The target was a bacterial gamma-butyrobetaine hydroxylase-like N-terminal domain-containing protein.

Target sequence: MASPIPVEINHRKEKGVVRVTWEDGHVGEYGCGYLRGYCPCALCQGHGAKIKFIEVPDAKLAEISAVGNYAIQFTWQDGHNTGIYTFDYLKSLCPCPECNRSKDR

Starting minibinder sequence: MKMYFAFKDKNGNVMFFLIDDGRHFLVIGKKPFPISEKELLRLYNSPDFPEVIFLSEKKFEKLI

Predicted structure:
Amino acid sequence: MASPIPVEINHRKEKGVVRVTWEDGHVGEYGCGYLRGYCPCALCQGHGAKIKFIEVPDAKLAEISAVGNYAIQFTWQDGHNTGIYTFDYLKSLCPCPECNRSKDR
Amino acid sequence: MKMYFAFKDKNGNVMFFLIDDGRHFLVIGKKPFPISEKELLRLYNSPDFPEVIFLSEKKFEKLI
């Protein structure tokens, strides 16, 4: 069991999306609002056991940073940057049809 | 720590950059040339570069 490793993270500014290419060749395309809404930090999620989507209007990405070799930190243009998206978490959020087939069942 | 990335224009032409411990570089022919943070931000915000691509070190080295 290997943790997924990203090899490319493409911020497509005009579309407002982040496209992640994983080491195994899988590709996921994430809306910036989607990523922001699923920010896992305690400020966004509180104490709940289940992560929930929290809409943040007009979320725009300002910076992407690596956290060790296991996670990504997104810095948003409003200054929010407390969310640490592990590679496992980011992969679990992948919105592609392949990854979502079981979730619809 | 180092971050590797590229700005890609509408025609597919690519400019390669790295940030090393707060120092910003344009990479041409595998050689880093200093640039200011202000110039990097100007390019990031430019409509000429619709795509900003962050890369693993291994992939960056393969592409430059």
């Amino acid at each position: 069991m290997a943790s997924p490793i990203p090899v490319e993270i493409n911020h497509r500014k005009e579309k407002g999306v982040v496209r992640v290419t994983w080491e195994d060749g899988h590709v996921g395309e994430y809306g910036c609002g989607y990523l922001r809404g699923y920010c896992p930090c305690a400020l966004c999620q509180g104490h709940g056991a289940k992560i929930k989507f929290i809409e943040v209007p007009d979320a725009k990405l300002a910076e992407i940073s690596a956290v060790g070799n296991y996670a990504i930190q997104f810095t948003w243009q409003d200054g929010h940057n407390t969310g640490i998206y592990t590679f496992d978490y980011l992969k679990s959020l992948c919105p592609c049809p392949e990854c979502n087939r079981s979730k619809d069942r | 720590m180092k971050m590797y990335f590229a700005f890609k224009d509408k025609n597919g032409n690519v400019m390669f950059f790295l940030i090393d411990d707060g120092r910003h570089f344009l990479v041409i022919g595998k050689k880093p040339f200093p640039i200011s943070e202000k110039e990097l931000l100007r390019l990031y915000n430019s409509p000429d570069f619709p795509e900003v691509i962050f890369l693993s070190e291994k992939k960056f080295e393969k592409l430059i």

All structures and binding outcomes described here were predicted by computation, and none came from an assay.

The first mutant carried F25Y, on the binder's third strand, where Phe25 had no steady contact with the target. Once the edit was made, the predicted interaction was about the same as in the starting design. Tyr25 made no steady contact either, so its added hydroxyl probably had nothing on the target to engage. The starting design was kept.

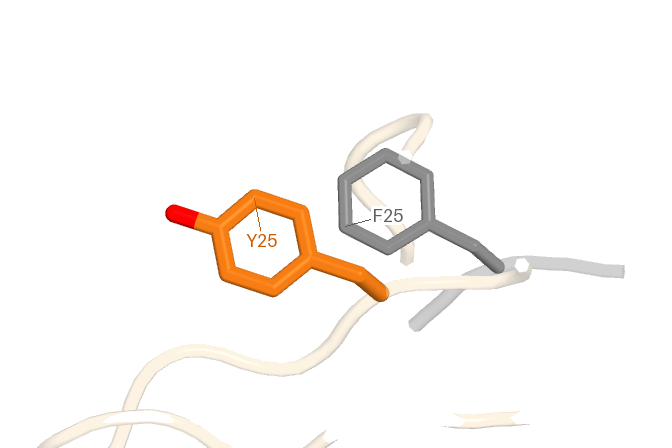
The F25Y site, with the old side chain in gray and the new one in orange; target residues, blue in these close-ups, are too distant to be drawn here. Throughout, dashed lines are the polar contacts of just the one model drawn; only those that persist from model to model count as bonds in the text.

E51L/F54H altered the binder's fifth strand, which paired with a target strand. Glu51 had hydrogen-bonded to target Asn10, while Phe54 had shared a backbone hydrogen bond with target Ile9 and rested against target Ile64. This mutant was predicted to perform far worse than the starting design and was dropped. It could not be placed on the target with confidence. Losing a polar contact and putting a more polar ring among isoleucines could each have contributed.

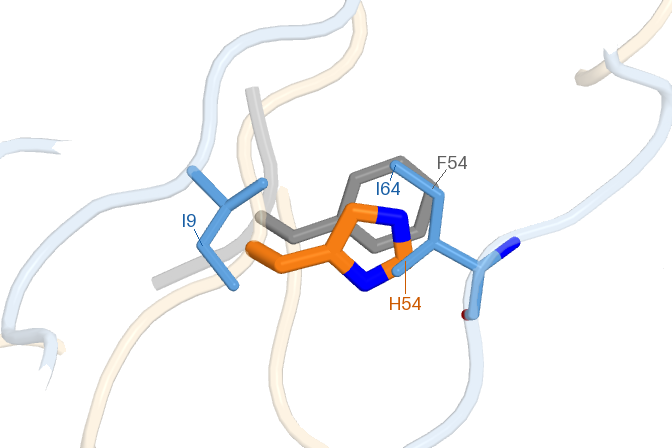
The F54H edit beside target Ile9 and Ile64.

V52P/F54Q changed Phe54 together with Val52, which had paired with the backbone of target His11 and touched target Lys13. The predicted effect on binding was strongly unfavorable, and the starting design stayed. No reliable bound arrangement emerged. Proline lacks the amide hydrogen used in strand pairing, and glutamine is a polar substitute for a hydrophobic ring, so either edit might have disrupted the interface.

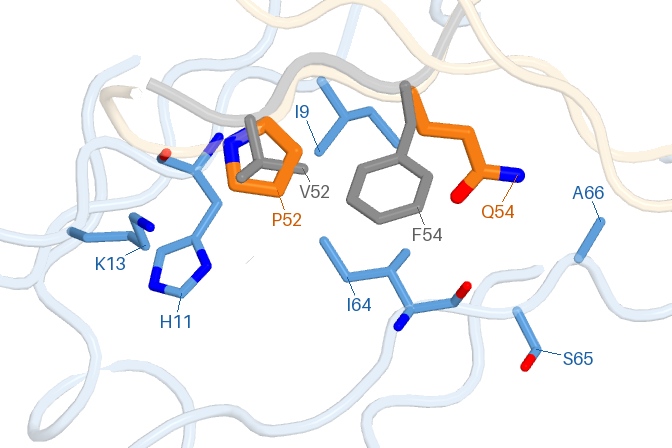
V52P/F54Q laid onto the earlier design's pose, with target Ile9, His11, Lys13, Ile64, Ser65 and Ala66.

M1L/L40Y replaced Met1 at the binder's N-terminus and Leu40 in its first helix, neither of which had touched the target consistently. With both edits made, the modelled interaction was greatly strengthened, and this became the best design so far. Leu1 lay against target Ala66 and Gly68, while Tyr40 only grazed target Glu63. Binder Phe54 also shifted from target Ile64 to Ile72. Added nonpolar contact or better seating of the binder may have helped, but neither edit could be credited alone.

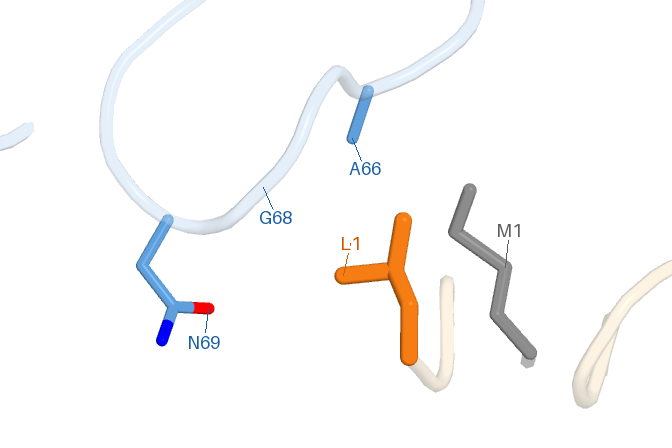
The M1L edit with target Ala66, Gly68 and Asn69.

On that new background, F5E changed a residue in the binder's first strand that had only brushed target Ile64. The mutant performed far worse in the prediction than the best design so far and was set aside. Glu5 had no steady target contact, and binder Phe54 moved back from target Ile72 to Ile64. So light a contact hardly explained so large a loss. Phe5 may instead have supported the binder's own hydrophobic packing, where a charge would be costly.

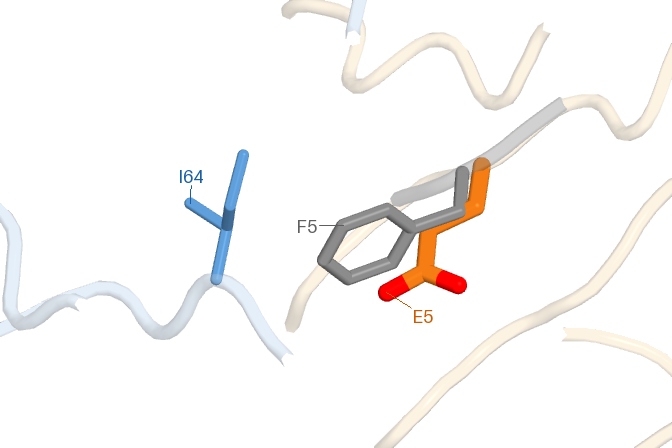
The F5E edit and target Ile64.

E37K/D48Y replaced two acidic binder residues, Glu37 in the first helix and Asp48 in the following loop, both without a steady partner on the target. The computed effect on binding was favorable, and both edits were carried forward. Lys37 came just within reach of target Glu63, while Tyr48 made no lasting contact. A positive charge in place of a negative one near that glutamate plausibly helped, although an indirect contribution from Tyr48 could not be excluded.

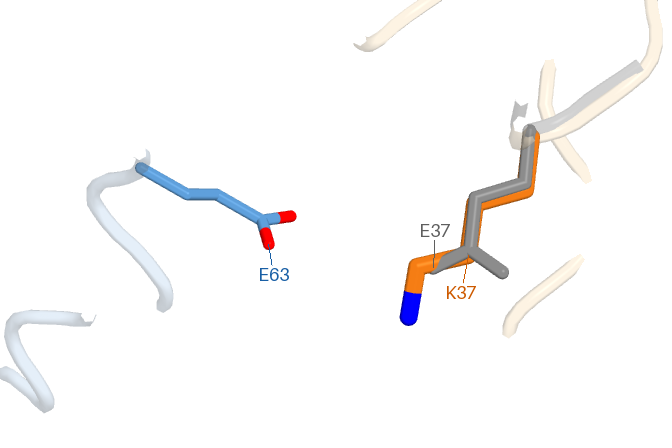
The E37K edit and target Glu63.

Y44V/N45W changed neighbors in the binder's first helix. Tyr44 had hydrogen-bonded to target His11, packed against His11, Ala62 and Glu63, and bonded through its backbone to target Lys13. Asn45 had hydrogen-bonded to the backbone of target Ala62. Once these edits were made, the predicted interaction was severely undermined, and neither was kept. Val44 retained only the backbone bond, and Trp45 lay against target Ala62 and Gln77. Among other shifts, binder Glu51 lost a salt bridge to target Arg12, and binder Leu1 lost touch with target Gly68. Either the smaller valine or the bulkier tryptophan could have been responsible.

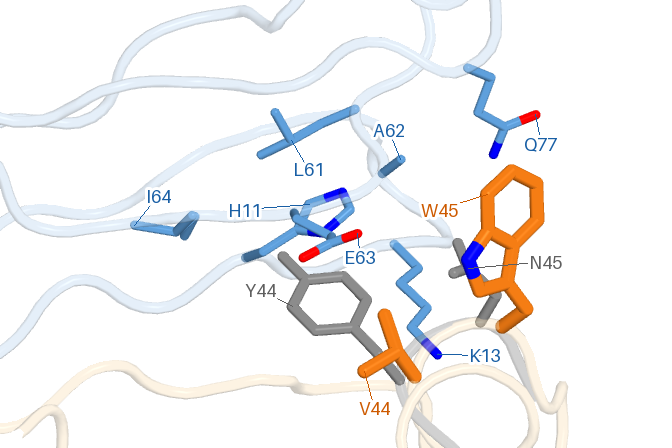
Y44V/N45W among target His11, Lys13, Leu61, Ala62, Glu63, Ile64 and Gln77.

N45W was then made alone, replacing the asparagine that bonded to target Ala62 while leaving Tyr44 in place. This mutant was predicted to perform far worse than the best design so far and was discarded. Trp45 pressed against target His11, Lys13, Leu61 and Ala62, and binder Lys37 gained a salt bridge to target Glu63, but Tyr44 lost its packing against target Ala62 and Glu63. Tryptophan was therefore enough to cause a large loss, probably because it removed a hydrogen bond and forced the helix to sit differently.

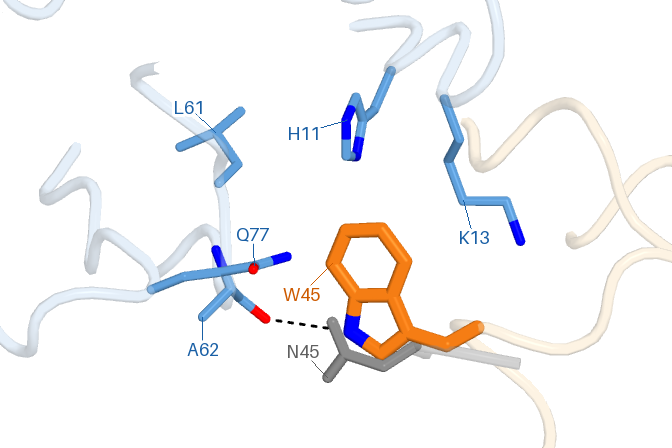
The N45W edit with target His11, Lys13, Leu61, Ala62 and Gln77.

L1M/V52I changed Leu1, which had touched target Ala66 and Gly68, and Val52, the backbone partner of target His11. The predicted effect on binding was neutral, so the edits were not adopted. Met1 and Ile52 made the same contacts as their predecessors. Both swaps preserved hydrophobic character, and isoleucine shares the branched shape that suits valine to a strand, which likely explained the tolerance.

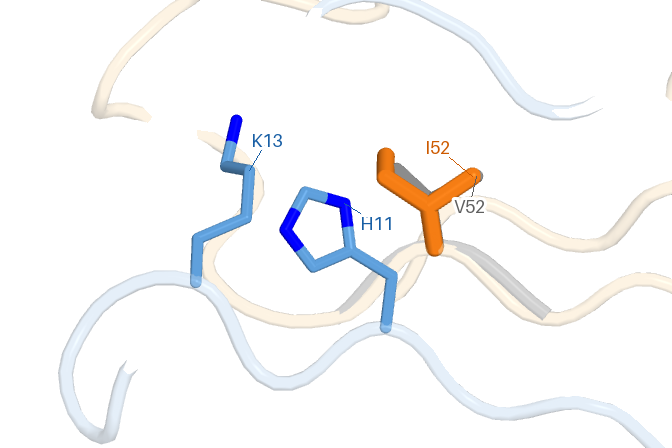
The V52I edit beside target His11 and Lys13.

F49L lay in the loop before the binder's fifth strand, where Phe49 had hydrogen-bonded through its backbone to target Lys13. With this edit in place, the modelled interaction was greatly weakened, and Phe49 was retained. Leu49 made the same bond, so the contacts did not explain the result. One possibility was that the aromatic ring helped hold the loop in shape.

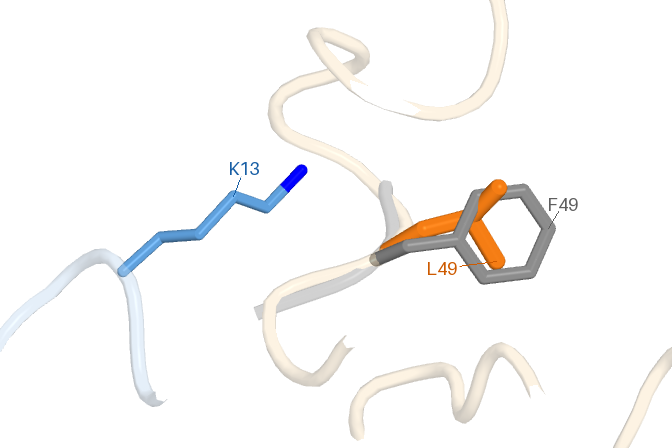
The F49L edit and target Lys13.

L1A/S46R shortened Leu1, which had rested on target Ala66 and Gly68, and replaced Ser46, a loop residue whose backbone bonded to target Lys13. The mutant was predicted to perform on par with the best design so far, which stayed unchanged. Ala1 only skimmed target Gly68, and Arg46 kept the backbone bond. A large side chain at position 1 thus appeared dispensable, unless the arginine had compensated for its loss.

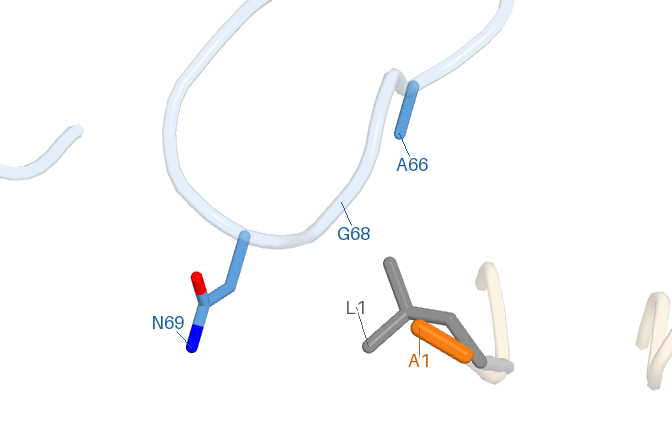
The L1A edit with target Ala66, Gly68 and Asn69.

F54M replaced the fifth-strand phenylalanine, which at this stage packed against target Ile9 and Ile72 and paired with the Ile9 backbone. The computed effect on binding was favorable, making this the best design so far. Met54 kept both interactions with Ile9 and touched target Ile64, Ser65 and Ala66 instead of Ile72. Its flexible, nonpolar side chain probably followed the surface of these target strands more closely than a rigid ring could.

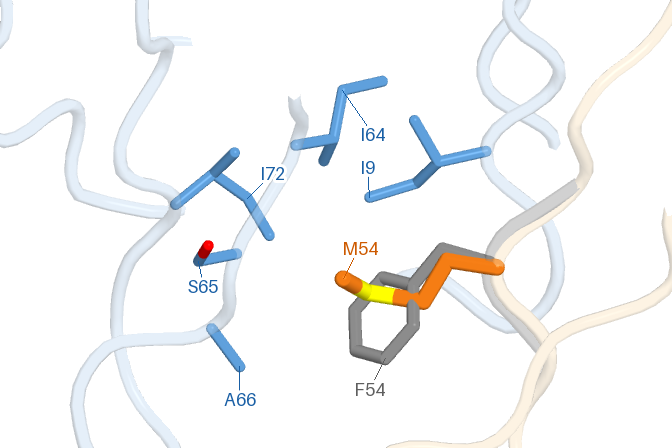
The F54M edit among target Ile9, Ile64, Ser65, Ala66 and Ile72.

F49M/E51A changed Phe49, with its backbone bond to target Lys13, and Glu51, which had formed a hydrogen bond to target Asn10 and a salt bridge to target Arg12. Once both edits were made, the predicted interaction was weakened, and they were dropped. Met49 preserved the backbone bond, but Ala51 made only faint contact with target Asn10 and His11. Losing the carboxylate was a plausible cost, although the earlier sensitivity of position 49 meant that losing the ring could also have mattered.

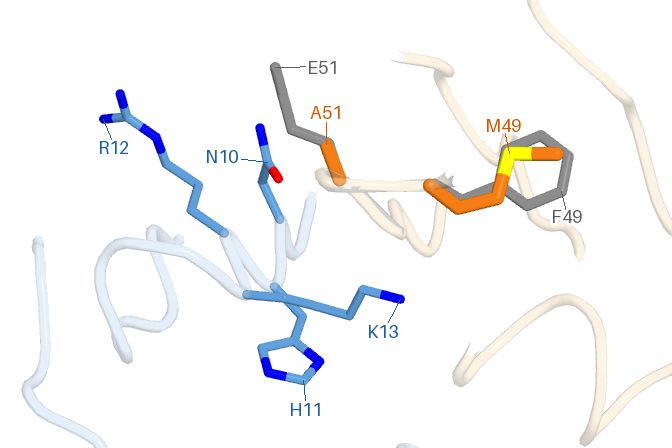
F49M/E51A alongside target Asn10, His11, Arg12 and Lys13.

Y44S removed the helix tyrosine that had lain against target His11, Ala62 and Glu63 and hydrogen-bonded to His11 and the backbone of target Ile64. In the prediction, the mutant performed about as well as the best design so far, and it was not carried forward. Ser44 kept only the backbone bond to target Lys13. Binder Asn45 lost its bond to target Ala62 and binder Lys59 its contact with target Val7, while binder Glu51 gained packing against target Arg12. The contacts did not explain this tolerance, which suggested that neither the tyrosine ring nor the Asn45 bond was essential. Bulk therefore became the likelier explanation for the N45W result.

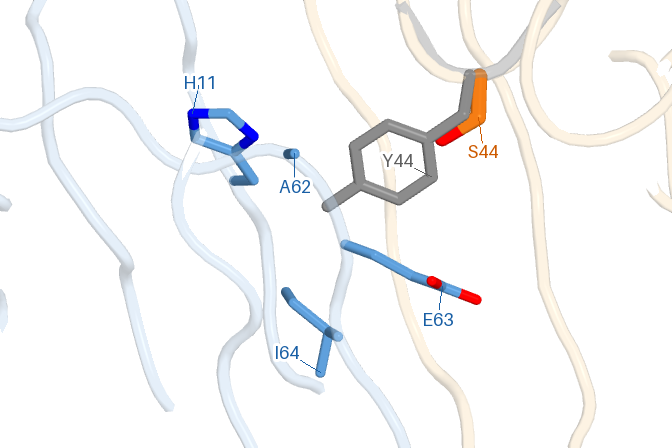
The Y44S edit with target His11, Ala62, Glu63 and Ile64.

L41E/M54F changed Leu41, a first-helix residue resting against target Glu63, and Met54, which had contacted target Ile9, Ile64, Ser65 and Ala66. The predicted effect on binding was strongly unfavorable, and the pair was rejected. Glu41 put a negative charge close to that of Glu63, and Phe54 packed against target Ile9, Ala66 and Ile72. Binder Asn45, Pro50 and Lys59 lost contacts with target Ala62, Glu14 and Val7, respectively. Charge repulsion probably added to the cost of giving up methionine.

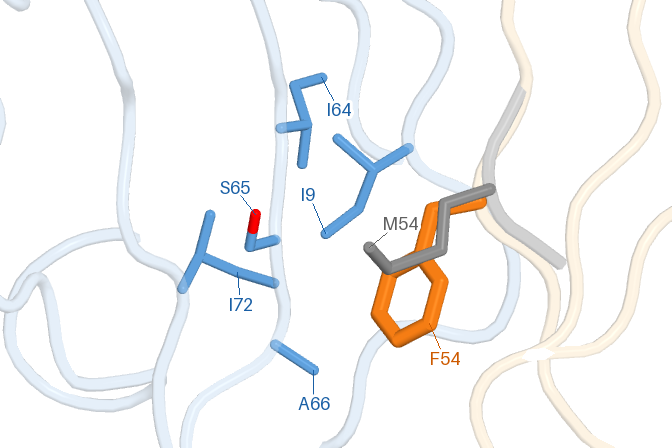
The M54F edit among target Ile9, Ile64, Ser65, Ala66 and Ile72.

I53V trimmed a fifth-strand side chain that had lain across target Glu8 and Asn10. After the edit, the modelled interaction was preserved at about the same level, and Ile53 stayed. Val53 touched the same residues, suggesting that the extra carbon of isoleucine contributed little.

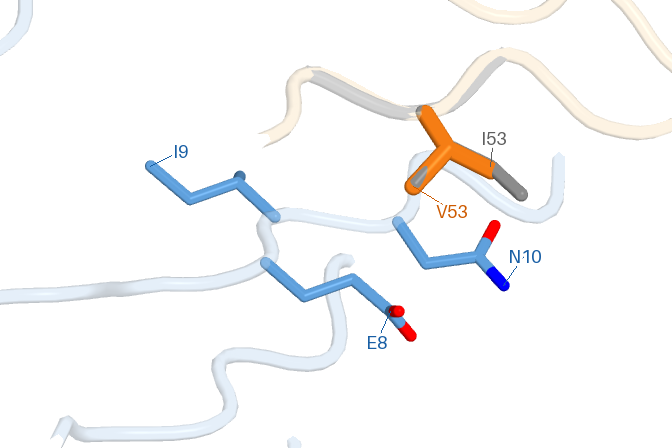
The I53V edit beside target Glu8, Ile9 and Asn10.

L1F/V52R enlarged Leu1, which had contacted target Ala66 and Gly68, and Val52, which had paired with target His11. The mutant was predicted to perform far worse than the best design so far and was not kept. Phe1 touched only Gly68, while Arg52 maintained the strand pairing and lay against target Lys13. That lysine lost its hydrogen bonds to the backbones of binder Tyr44, Ser46 and Phe49, gaining one to binder Asn45 instead. The long, positive arginine may have pushed Lys13 out of place, though its effect was not separated from that of Phe1.

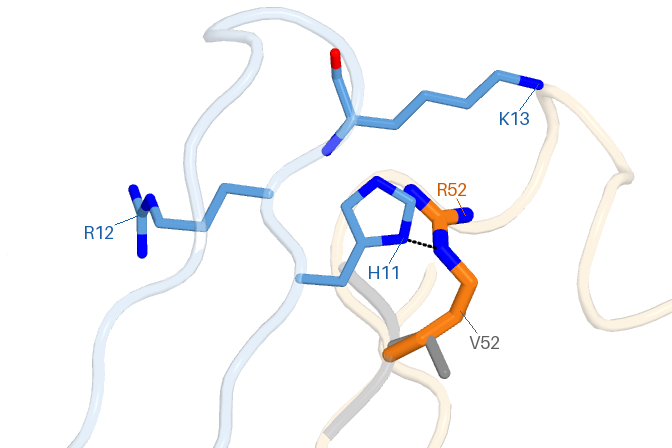
The V52R edit with target His11, Arg12 and Lys13.

The best design overall was the one obtained with F54M. It carried M1L/E37K/L40Y/D48Y/F54M relative to the start, was predicted to bind far better, and had a confidently modelled interface.

Final sequence: LKMYFAFKDKNGNVMFFLIDDGRHFLVIGKKPFPISKKEYLRLYNSPYFPEVIMLSEKKFEKLI

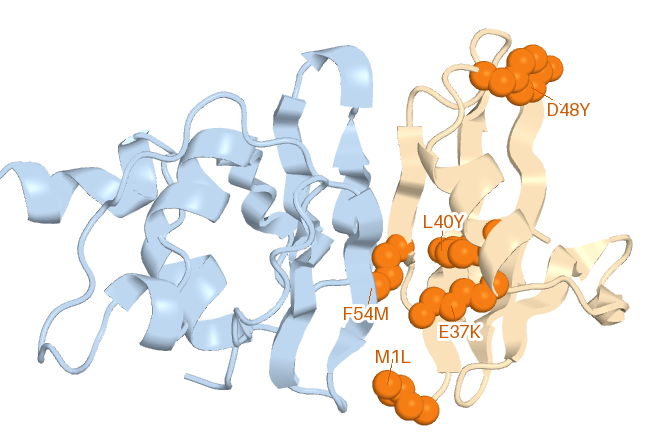
The whole final complex, with the target in pale blue, the binder in pale orange and the side chains that differ from the start as orange spheres.

Taken together, the predictions favored a binder that paired with the target's strand, using the backbones of Val52, Met54 and Ser56 to meet target His11, Ile9 and Val7. Binder position 54 did best with a flexible hydrophobic side chain, and either valine or isoleucine served at 52 and 53. Complementary charges flanked this pairing, with binder Glu51 facing target Arg12 and binder Lys59 facing target Glu8. The favored designs also held target Lys13 with backbone groups from binder positions 44 to 50 and kept phenylalanine at 49. Near target Glu63 they carried Lys37, Tyr40 and Leu41, though none was tested alone. Binder positions 1 and 44 tolerated smaller residues despite the contacts lost.

The predictions argued against tryptophan at binder position 45, glutamate at 5 and loss of the ring at 49. With less certainty, because the edits came in pairs, they also disfavored a negative charge at 41, removal of the carboxylate at 51, proline or arginine at 52, and polar side chains at 54.